Interviewer: The target is a response regulatory domain-containing protein from Candidatus Marinimicrobia: MNQTEKTFADYKGTENVLVVEDEEMTRNMVTEILEGLGYTVLNAPNAETAIEISDDFEDDIHLLLSDVIMPLMNGKQLSNQLAMSRPTMKVLFMSGYTDNMLAPYGILEENIHFLQKPFSVKILTQKVRETLDS

The starting nanobody, numbered sequentially rather than by an antibody scheme, is: QVQLVESGGGLVQAGGSLRLSCAASGSNIRDVNMGWYRQAPGKQRELVATINRYGKIRYADSVKGRFTISRDNAKNTVYLQMNSLKPEDTAVYYCRHWYLRGRSPTDYWGQGTQVTVSS

Folding the sequences together gives this model.
């Protein structure tokens, strides 16, 4: 066997993750799952709060995990703004839309990491680790 | 308990100036983030200016160059100097006090002060 089946514990980490999600139950679920793997999680319901957290947080933010579709400032715009002060931060987008529906938001570039809703715990934790390691 | 009291609002003609004050009690403002937000009738509350505990300042594009946020830690007071006022600046202005606690911010808000700019 040249593969070992990965378990939930194989996706552990100690990185700092900023989660931006307007739906409270999803935001809490993602936060709790990632904290259970050892990540430090900050969360925001929108882009404005995410910027405030980024300005106040003294350590690196290693991953932005953000909705694509948000009012006023979408996830791509948010990622571009945060990258100005955090150039090594990785970005993972979440959306319920298919790839074709995301083209106007600039999300379909080859180096964009993307997580389609709905997602399982396994898919979430796997994609987060893969994005951080990329 | 944190309390925020805004003052300095009023009626002013376009092109005029006002200075808003936000006196805080129950918290030392040097340790927290402070800001001014406004809400015009029928609109969502919007950011005007913020100053974080490290001194980083942000302005809304619509007020940049005309408004200045500052704080006096000894008086525990945050100010908003508003110059070159326009009728579009008419709103209730709210002081915000917040800090990051664990995962997300904890907020306190003042009751607001009315600014009315006549043409």
């Amino acid at each position: 066997m040249n593969q070992t089946e990965k378990t939930f514990a194989d996706y552990k980490g100690t990185e700092n993750v900023l989660v931006v999600e307007d739906e409270e139950m999803t935001r809490n679920m993602v936060t709790e799952i990632l904290e259970g793997l050892g990540y430090t999680v900050l969360n925001a319901p929108n882009a404005e709060t995410a910027i405030e957290i980024s300005d106040d947080f003294e350590d690196d933010i290693h991953l932005l995990l953000s909705d694509v579709i948000m009012p006023l400032m979408n996830g791509k715009q948010l990622s571009n703004q945060l990258a100005m002060s955090r150039p090594t931060m990785k970005v993972l987008f979440m959306s319920g839309y298919t790839d074709n529906m995301l083209a106007p938001y600039g999300i379909l570039e080859e180096n964009i990491h993307f997580l389609q809703k709905p997602f399982s715990v396994k898919i979430l934790t796997q994609k987060v680790r893969e994005t951080l390691d990329s | 308990q944190v309390q925020l009291v805004e003052s300095g609002g009023g009626l002013v003609q376009a092109g005029g100036s006002l200075r808003l004050s936000c006196a805080a009690s129950g918290s030392n403002i040097r340790d927290v983030n402070m800001g001014w937000y406004r809400q015009a009738p029928g609109k969502q509350r919007e950011l005007v200016a913020t100053i974080n505990r490290y001194g980083k300042i942000r302005y809304a594009d619509s007020v940049k160059g005309r408004f200045t946020i500052s704080r006096d830690n000894a008086k525990n007071t945050v100010y908003l100097q508003m110059n070159s006022l326009k009728p579009e600046d008419t709103a209730v202005y709210y002081c915000r006090h917040w800090y990051l606690r664990g995962r997300s911010p904890t907020d306190y808000w003042g009751q607001g002060t009315q600014v009315t700019v006549s043409s």

Where do they meet?

Designer: At an acidic surface, where the target's helical E35, E52, D55 and D56 and loop residue E58 accompany hydrophobic L42 and I53. The nanobody mainly uses CDR2 and CDR3. Every structure and outcome here is a computational prediction, not a measurement. We compare each mutant with the template, the best design so far.

Interviewer: Is Y99A/S104E bad news for binding?

Designer: Yes, very bad news in the prediction. In CDR3, Y99 has no steady contact and S104 only brushes target N43, yet the mutant finds no reliable pose. Added negative charge may suit this surface poorly, but the edits aren't separated.

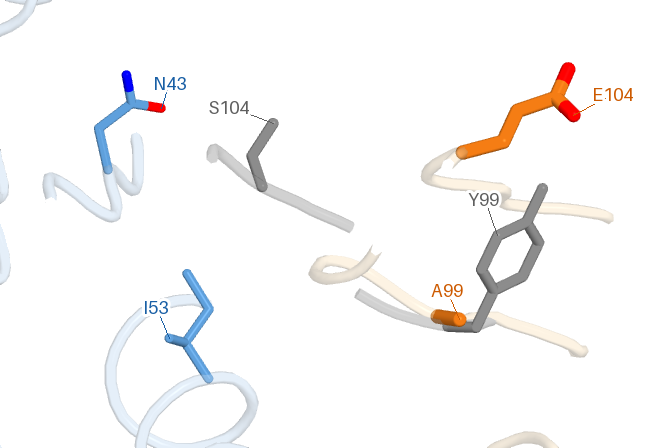
Y99A/S104E overlaid on the template's pose near target N43 and I53, with old side chains gray, new ones orange and target residues blue. The close-ups each come from a single predicted structure, whose polar contacts are dashed; only those that persist from model to model count as bonds in the text.

Interviewer: Does K56Y improve affinity?

Designer: No, predicted affinity drops sharply. CDR2's K56 lies against target D55 and forms a salt bridge with it. Tyrosine cannot supply that charge, which may explain why no convincing pose emerges.

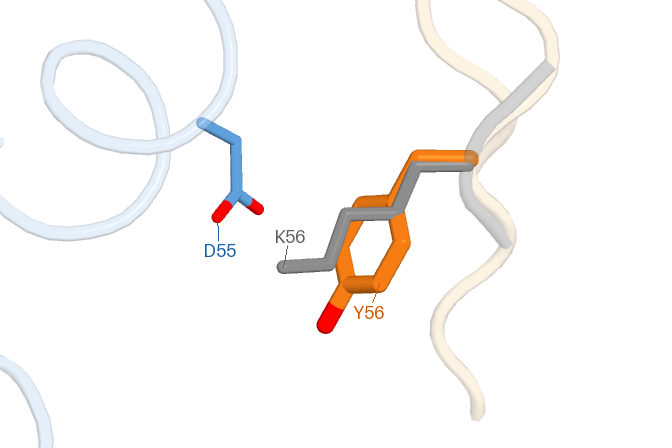
K56Y overlaid on the template's pose beside target D55.

Interviewer: Would I regret ordering Y54W?

Designer: No, modelled binding improves. In CDR2, tyrosine rests on target D56 and E58 and hydrogen-bonds to E58. Tryptophan still rests on both but bonds to D56's backbone instead. Its broader ring may fit better here. Y54W enters the template.

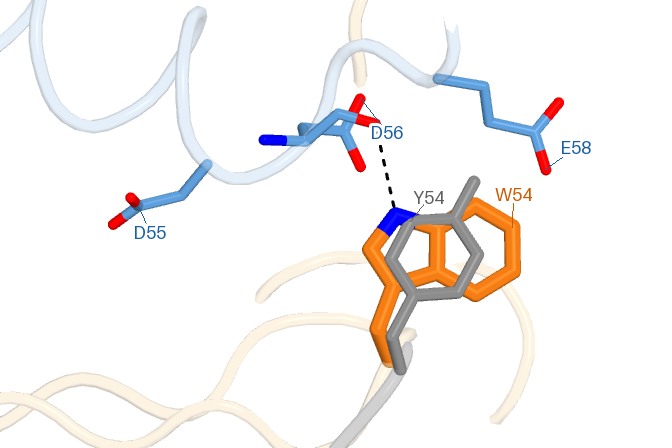
Y54W beside target D55, D56 and E58.

Interviewer: Should K56N/R58K bind less well than the template?

Designer: Yes, weaker binding is anticipated. Both CDR2 residues give up salt bridges to target D55, and the nanobody docks differently. N56 now meets the target's L42 and N43 backbone, while K58 reaches its N16, T40, F57 and D59. The new contacts apparently don't compensate.

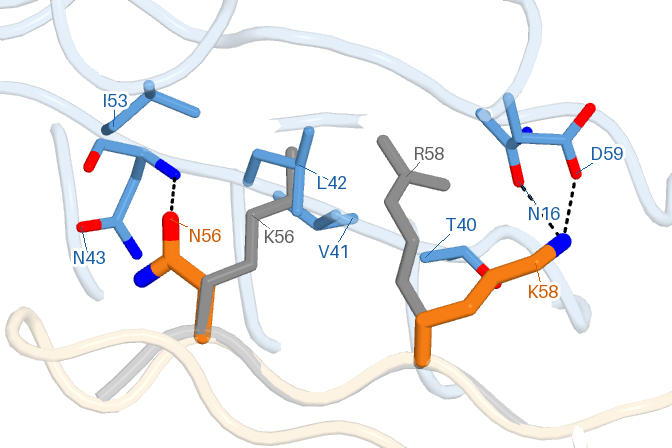
K56N/R58K with the old binder overlaid on the new pose, near target N16, T40, L42, N43 and D59.

Interviewer: Does R103L spell trouble?

Designer: Yes, predicted binding is far worse. This CDR3 arginine leans on target T31, forms a salt bridge with E35 and bonds backbone to backbone with N43. Leucine lacks its reach and charge, and the pose becomes uncertain, suggesting that R103 is an anchor.

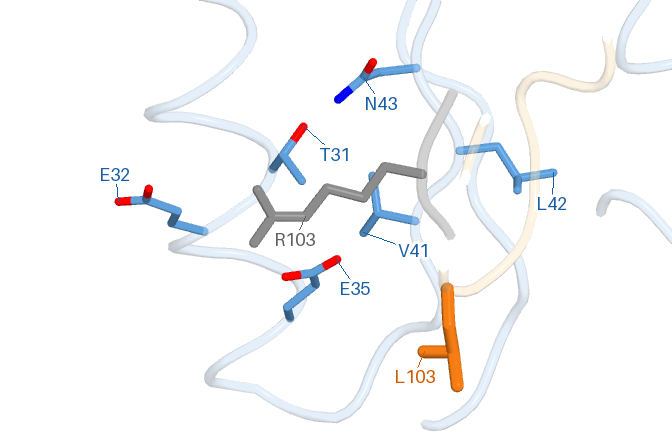
R103L overlaid on the template's pose near target T31, E35 and N43.

Interviewer: Does affinity rise with P105I?

Designer: Yes, computed affinity improves. In CDR3, proline contacts target T49 and I53; isoleucine adds E52, plausibly covering the helix more fully. Elsewhere, binder R53 gains bonds to target E58 and the D56 backbone, and binder L100 also bonds to D56. Binder Y37, N52 and W54 lose hydrogen bonds, so the benefit may not be purely local. The template takes P105I.

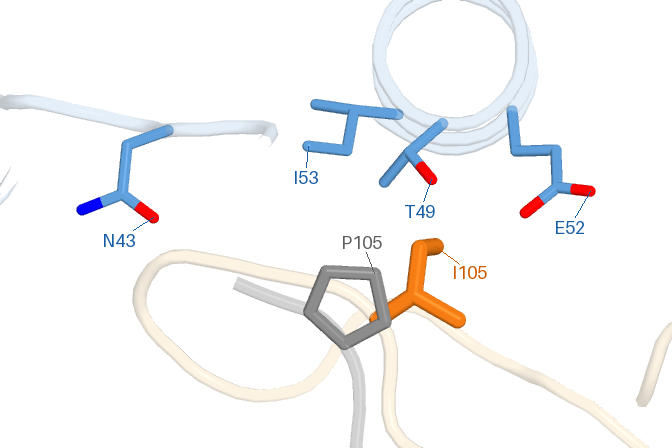
P105I against target T49, E52 and I53.

Interviewer: Is R53K/R103L an order I'd regret?

Designer: Probably; predicted binding gets much worse, with no dependable pose. The template's R53, in CDR2, pairs with target D56 and E58, while its R103 holds E35. R103L already does comparable damage alone, so this says little about lysine at 53.

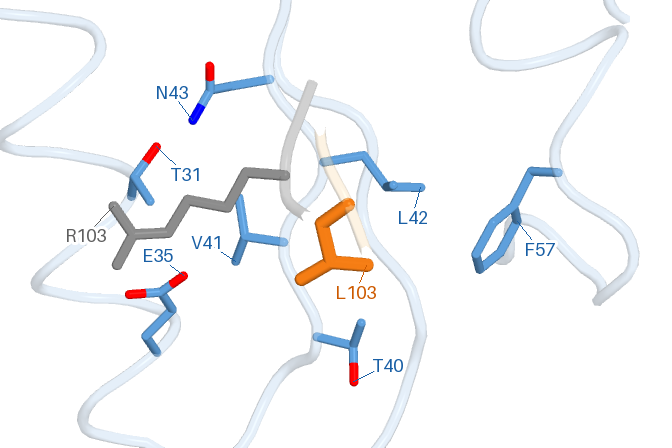
The R103L edit near target T31, E35 and N43.

Interviewer: Would you expect weaker binding from D31L/Y99A?

Designer: No, I'd expect better binding, though the contacts don't explain it. Binder position 31, in CDR1, makes no steady contact either way, and 99 only grazes target D56. Shedding a negative charge might help, but neither edit is isolated. Both join the template, and alanine's acceptability casts suspicion on S104E in the earlier pair.

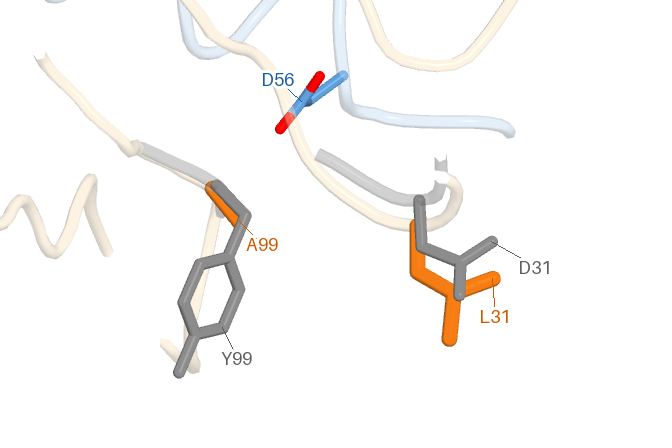
D31L/Y99A with target D56.

Interviewer: Is S104L bad news?

Designer: Yes, the predicted loss is large. The template's S104 now hydrogen-bonds to the backbone of target N43. Leucine has no hydroxyl and makes no lasting contact. Binder W54 also slips off target D55 and D56, and binder L100 off L42, despite new contacts elsewhere. This small polar residue seems to help seat CDR3.

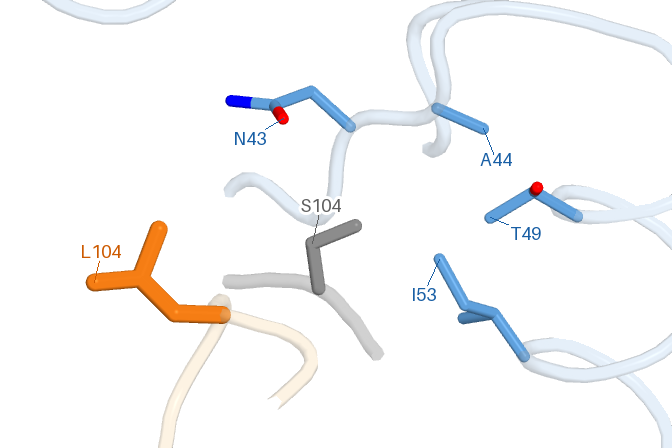
S104L near target N43, A44, T49 and I53.

Interviewer: Does R53E/A99N strengthen binding?

Designer: No, modelled affinity falls steeply and no trustworthy pose remains. Binder R53 bonds to the target's D56 backbone and E58, where a glutamate would face like charges. Repulsion is a reasonable guess, although A99N, also near target D56, could contribute.

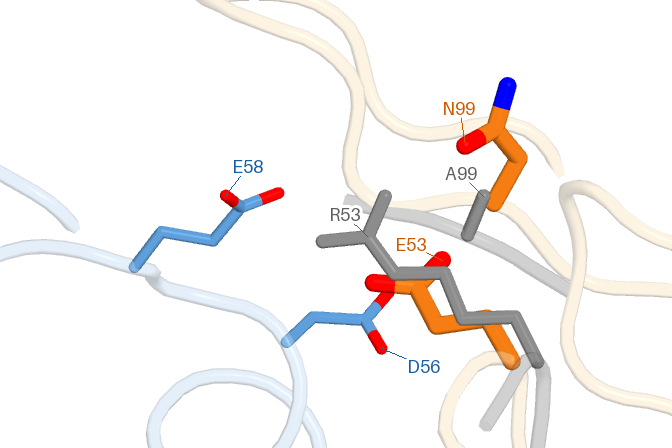
R53E/A99N overlaid on the template's pose near target D56 and E58.

Interviewer: Would I be sorry to order L100F?

Designer: Probably; computed binding is far weaker. CDR3's L100 nestles among target L42, I53, D56 and F57. Phenylalanine keeps I53 and D56 and adds E52, but loses L42, F57 and the backbone hydrogen bond to D56. Binder N33 and R53 lose bonds too. The rigid ring seems to fit poorly where branched leucine sits well.

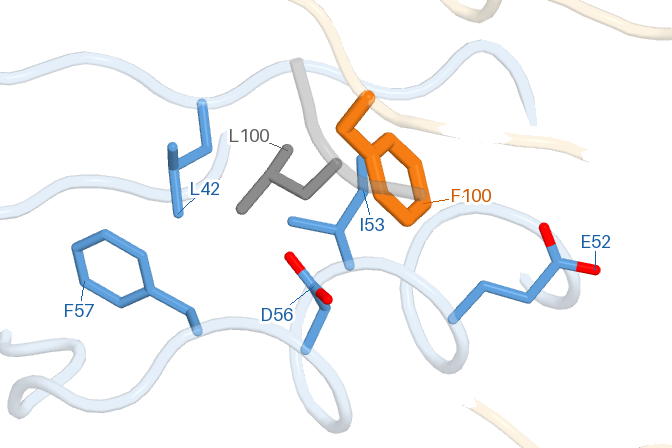
L100F among target L42, E52, I53, D56 and F57.

Interviewer: Do you anticipate a weaker binder with R53K/R58K?

Designer: No, comparable binding is anticipated, so the template stays. K53 keeps the salt bridge to target E58 but not the bond to D56's backbone. K58 only skims target D55, where arginine makes a salt bridge. Those lost bonds appear dispensable with both charges retained.

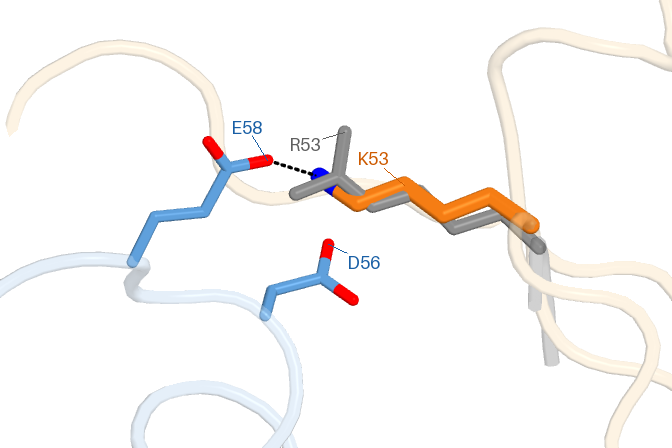
The R53K edit beside target D56 and E58.

Interviewer: Does A99H/S104I hurt binding?

Designer: Yes, badly, according to the prediction. Histidine, like alanine, hardly meets target D56, while isoleucine loses serine's bond to the target's N43 backbone. The wider interface shifts as it does with S104L, which points toward position 104 without clearing histidine.

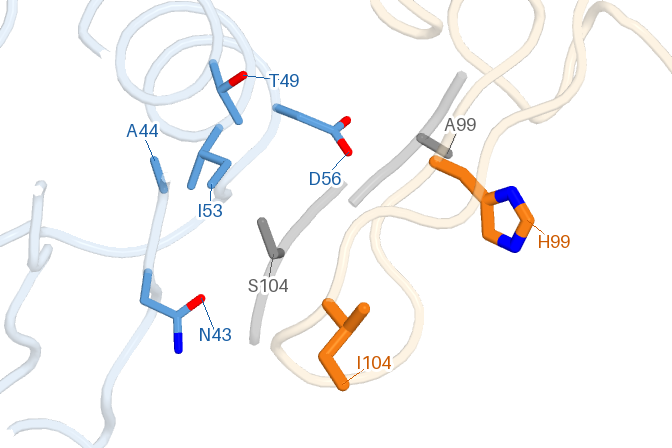
A99H/S104I near target N43, I53 and D56.

Interviewer: Is affinity any better with R96K/R103L?

Designer: No, predicted affinity drops a long way. In CDR3, K96 preserves arginine's salt bridge to target E52. L103 settles on target T40 and L42, abandoning T31, E35 and N43, and neighbouring binder S104 loses its hydrogen bond. Given its effect alone, R103L is the likelier cause.

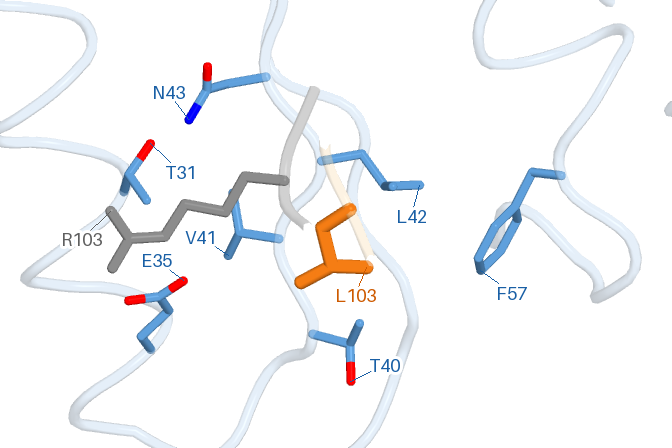
The R103L edit near target E35, T40, L42 and N43.

Interviewer: Would ordering W54K be a mistake?

Designer: Not really; modelled binding is about unchanged. Tryptophan's packing across target D55, D56 and E58 gives way to a lysine salt bridge with E58, and binder R53 gains one with D56. Charge pairing seems to offset the lost packing. The template keeps tryptophan.

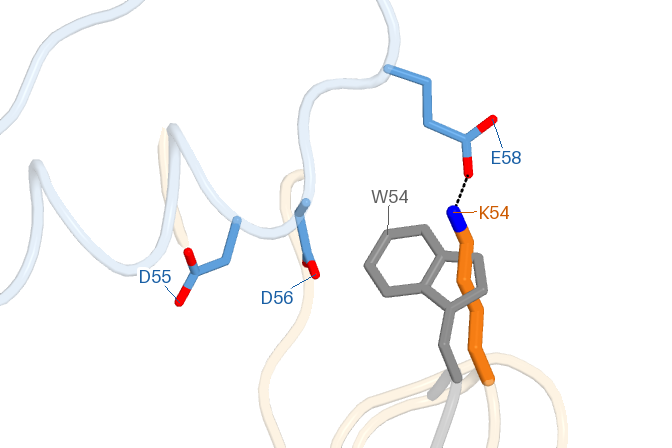
W54K beside target D55, D56 and E58.

Interviewer: Should R103I bind less well?

Designer: Yes, much weaker binding is expected. Isoleucine rests on target L42 and loses arginine's contacts with T31, E35 and N43. As with leucine, a hydrophobic side chain appears unable to replace the long, charged one.

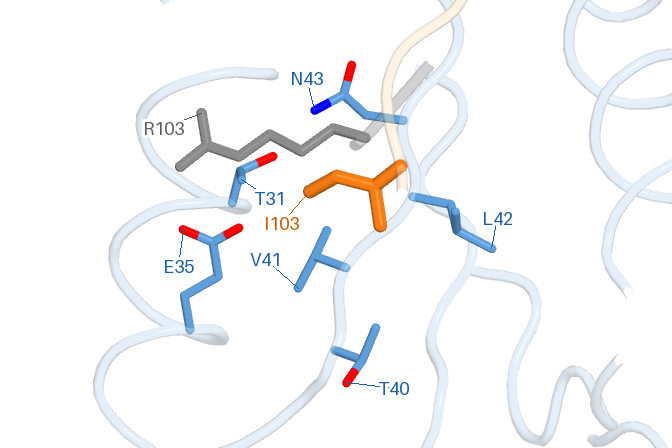
R103I near target T31, E35, L42 and N43.

Interviewer: Is R58S bad news for the binder?

Designer: No, it is predicted to be neither good nor bad. Serine loses the salt bridge to target D55 and makes no steady contact, while binder R53 picks up a bridge to D56. As the lysine pair hints, R58's bridge seems optional. The template is unchanged.

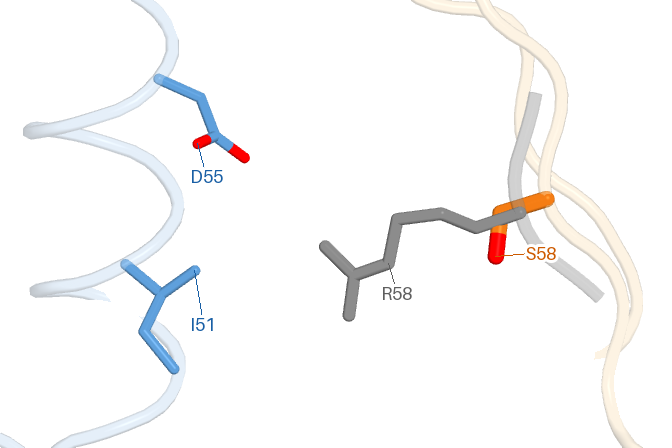
R58S near target I51 and D55.

Interviewer: Which design comes out best overall?

Designer: The one carrying D31L/Y54W/Y99A/P105I, predicted to bind far better than the start, with a confident interface: QVQLVESGGGLVQAGGSLRLSCAASGSNIRLVNMGWYRQAPGKQRELVATINRWGKIRYADSVKGRFTISRDNAKNTVYLQMNSLKPEDTAVYYCRHWALRGRSITDYWGQGTQVTVSS

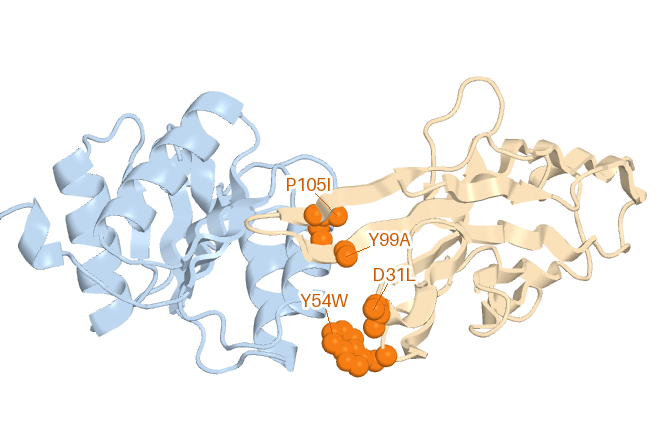
The final complex, target pale blue and binder pale orange, with side chains changed from the start as orange spheres.

Interviewer: What does this target want from a binder?

Designer: The predictions favor positive charge facing its acidic residues, around a closely fitted hydrophobic contact. In the binder's CDR3, they favor arginine at 103 reaching target E35, serine at 104 bonding to the N43 backbone, leucine at 100 among L42, I53 and F57, and isoleucine at 105 against T49, E52 and I53. Binder R96 and W98 also meet target E52, though neither is tested alone.

CDR2 looks more forgiving: arginine or lysine at 53 and tryptophan or lysine at 54 can face target E58, and 58 tolerates serine. Lysine at 56 seems worth keeping, although it has no steady contact in the final pose.

The predictions argue against leucine or isoleucine at binder positions 103 and 104, phenylalanine at 100 and tyrosine at 56. Less certainly, since the evidence comes from paired edits, they discourage glutamate at 53 or 104.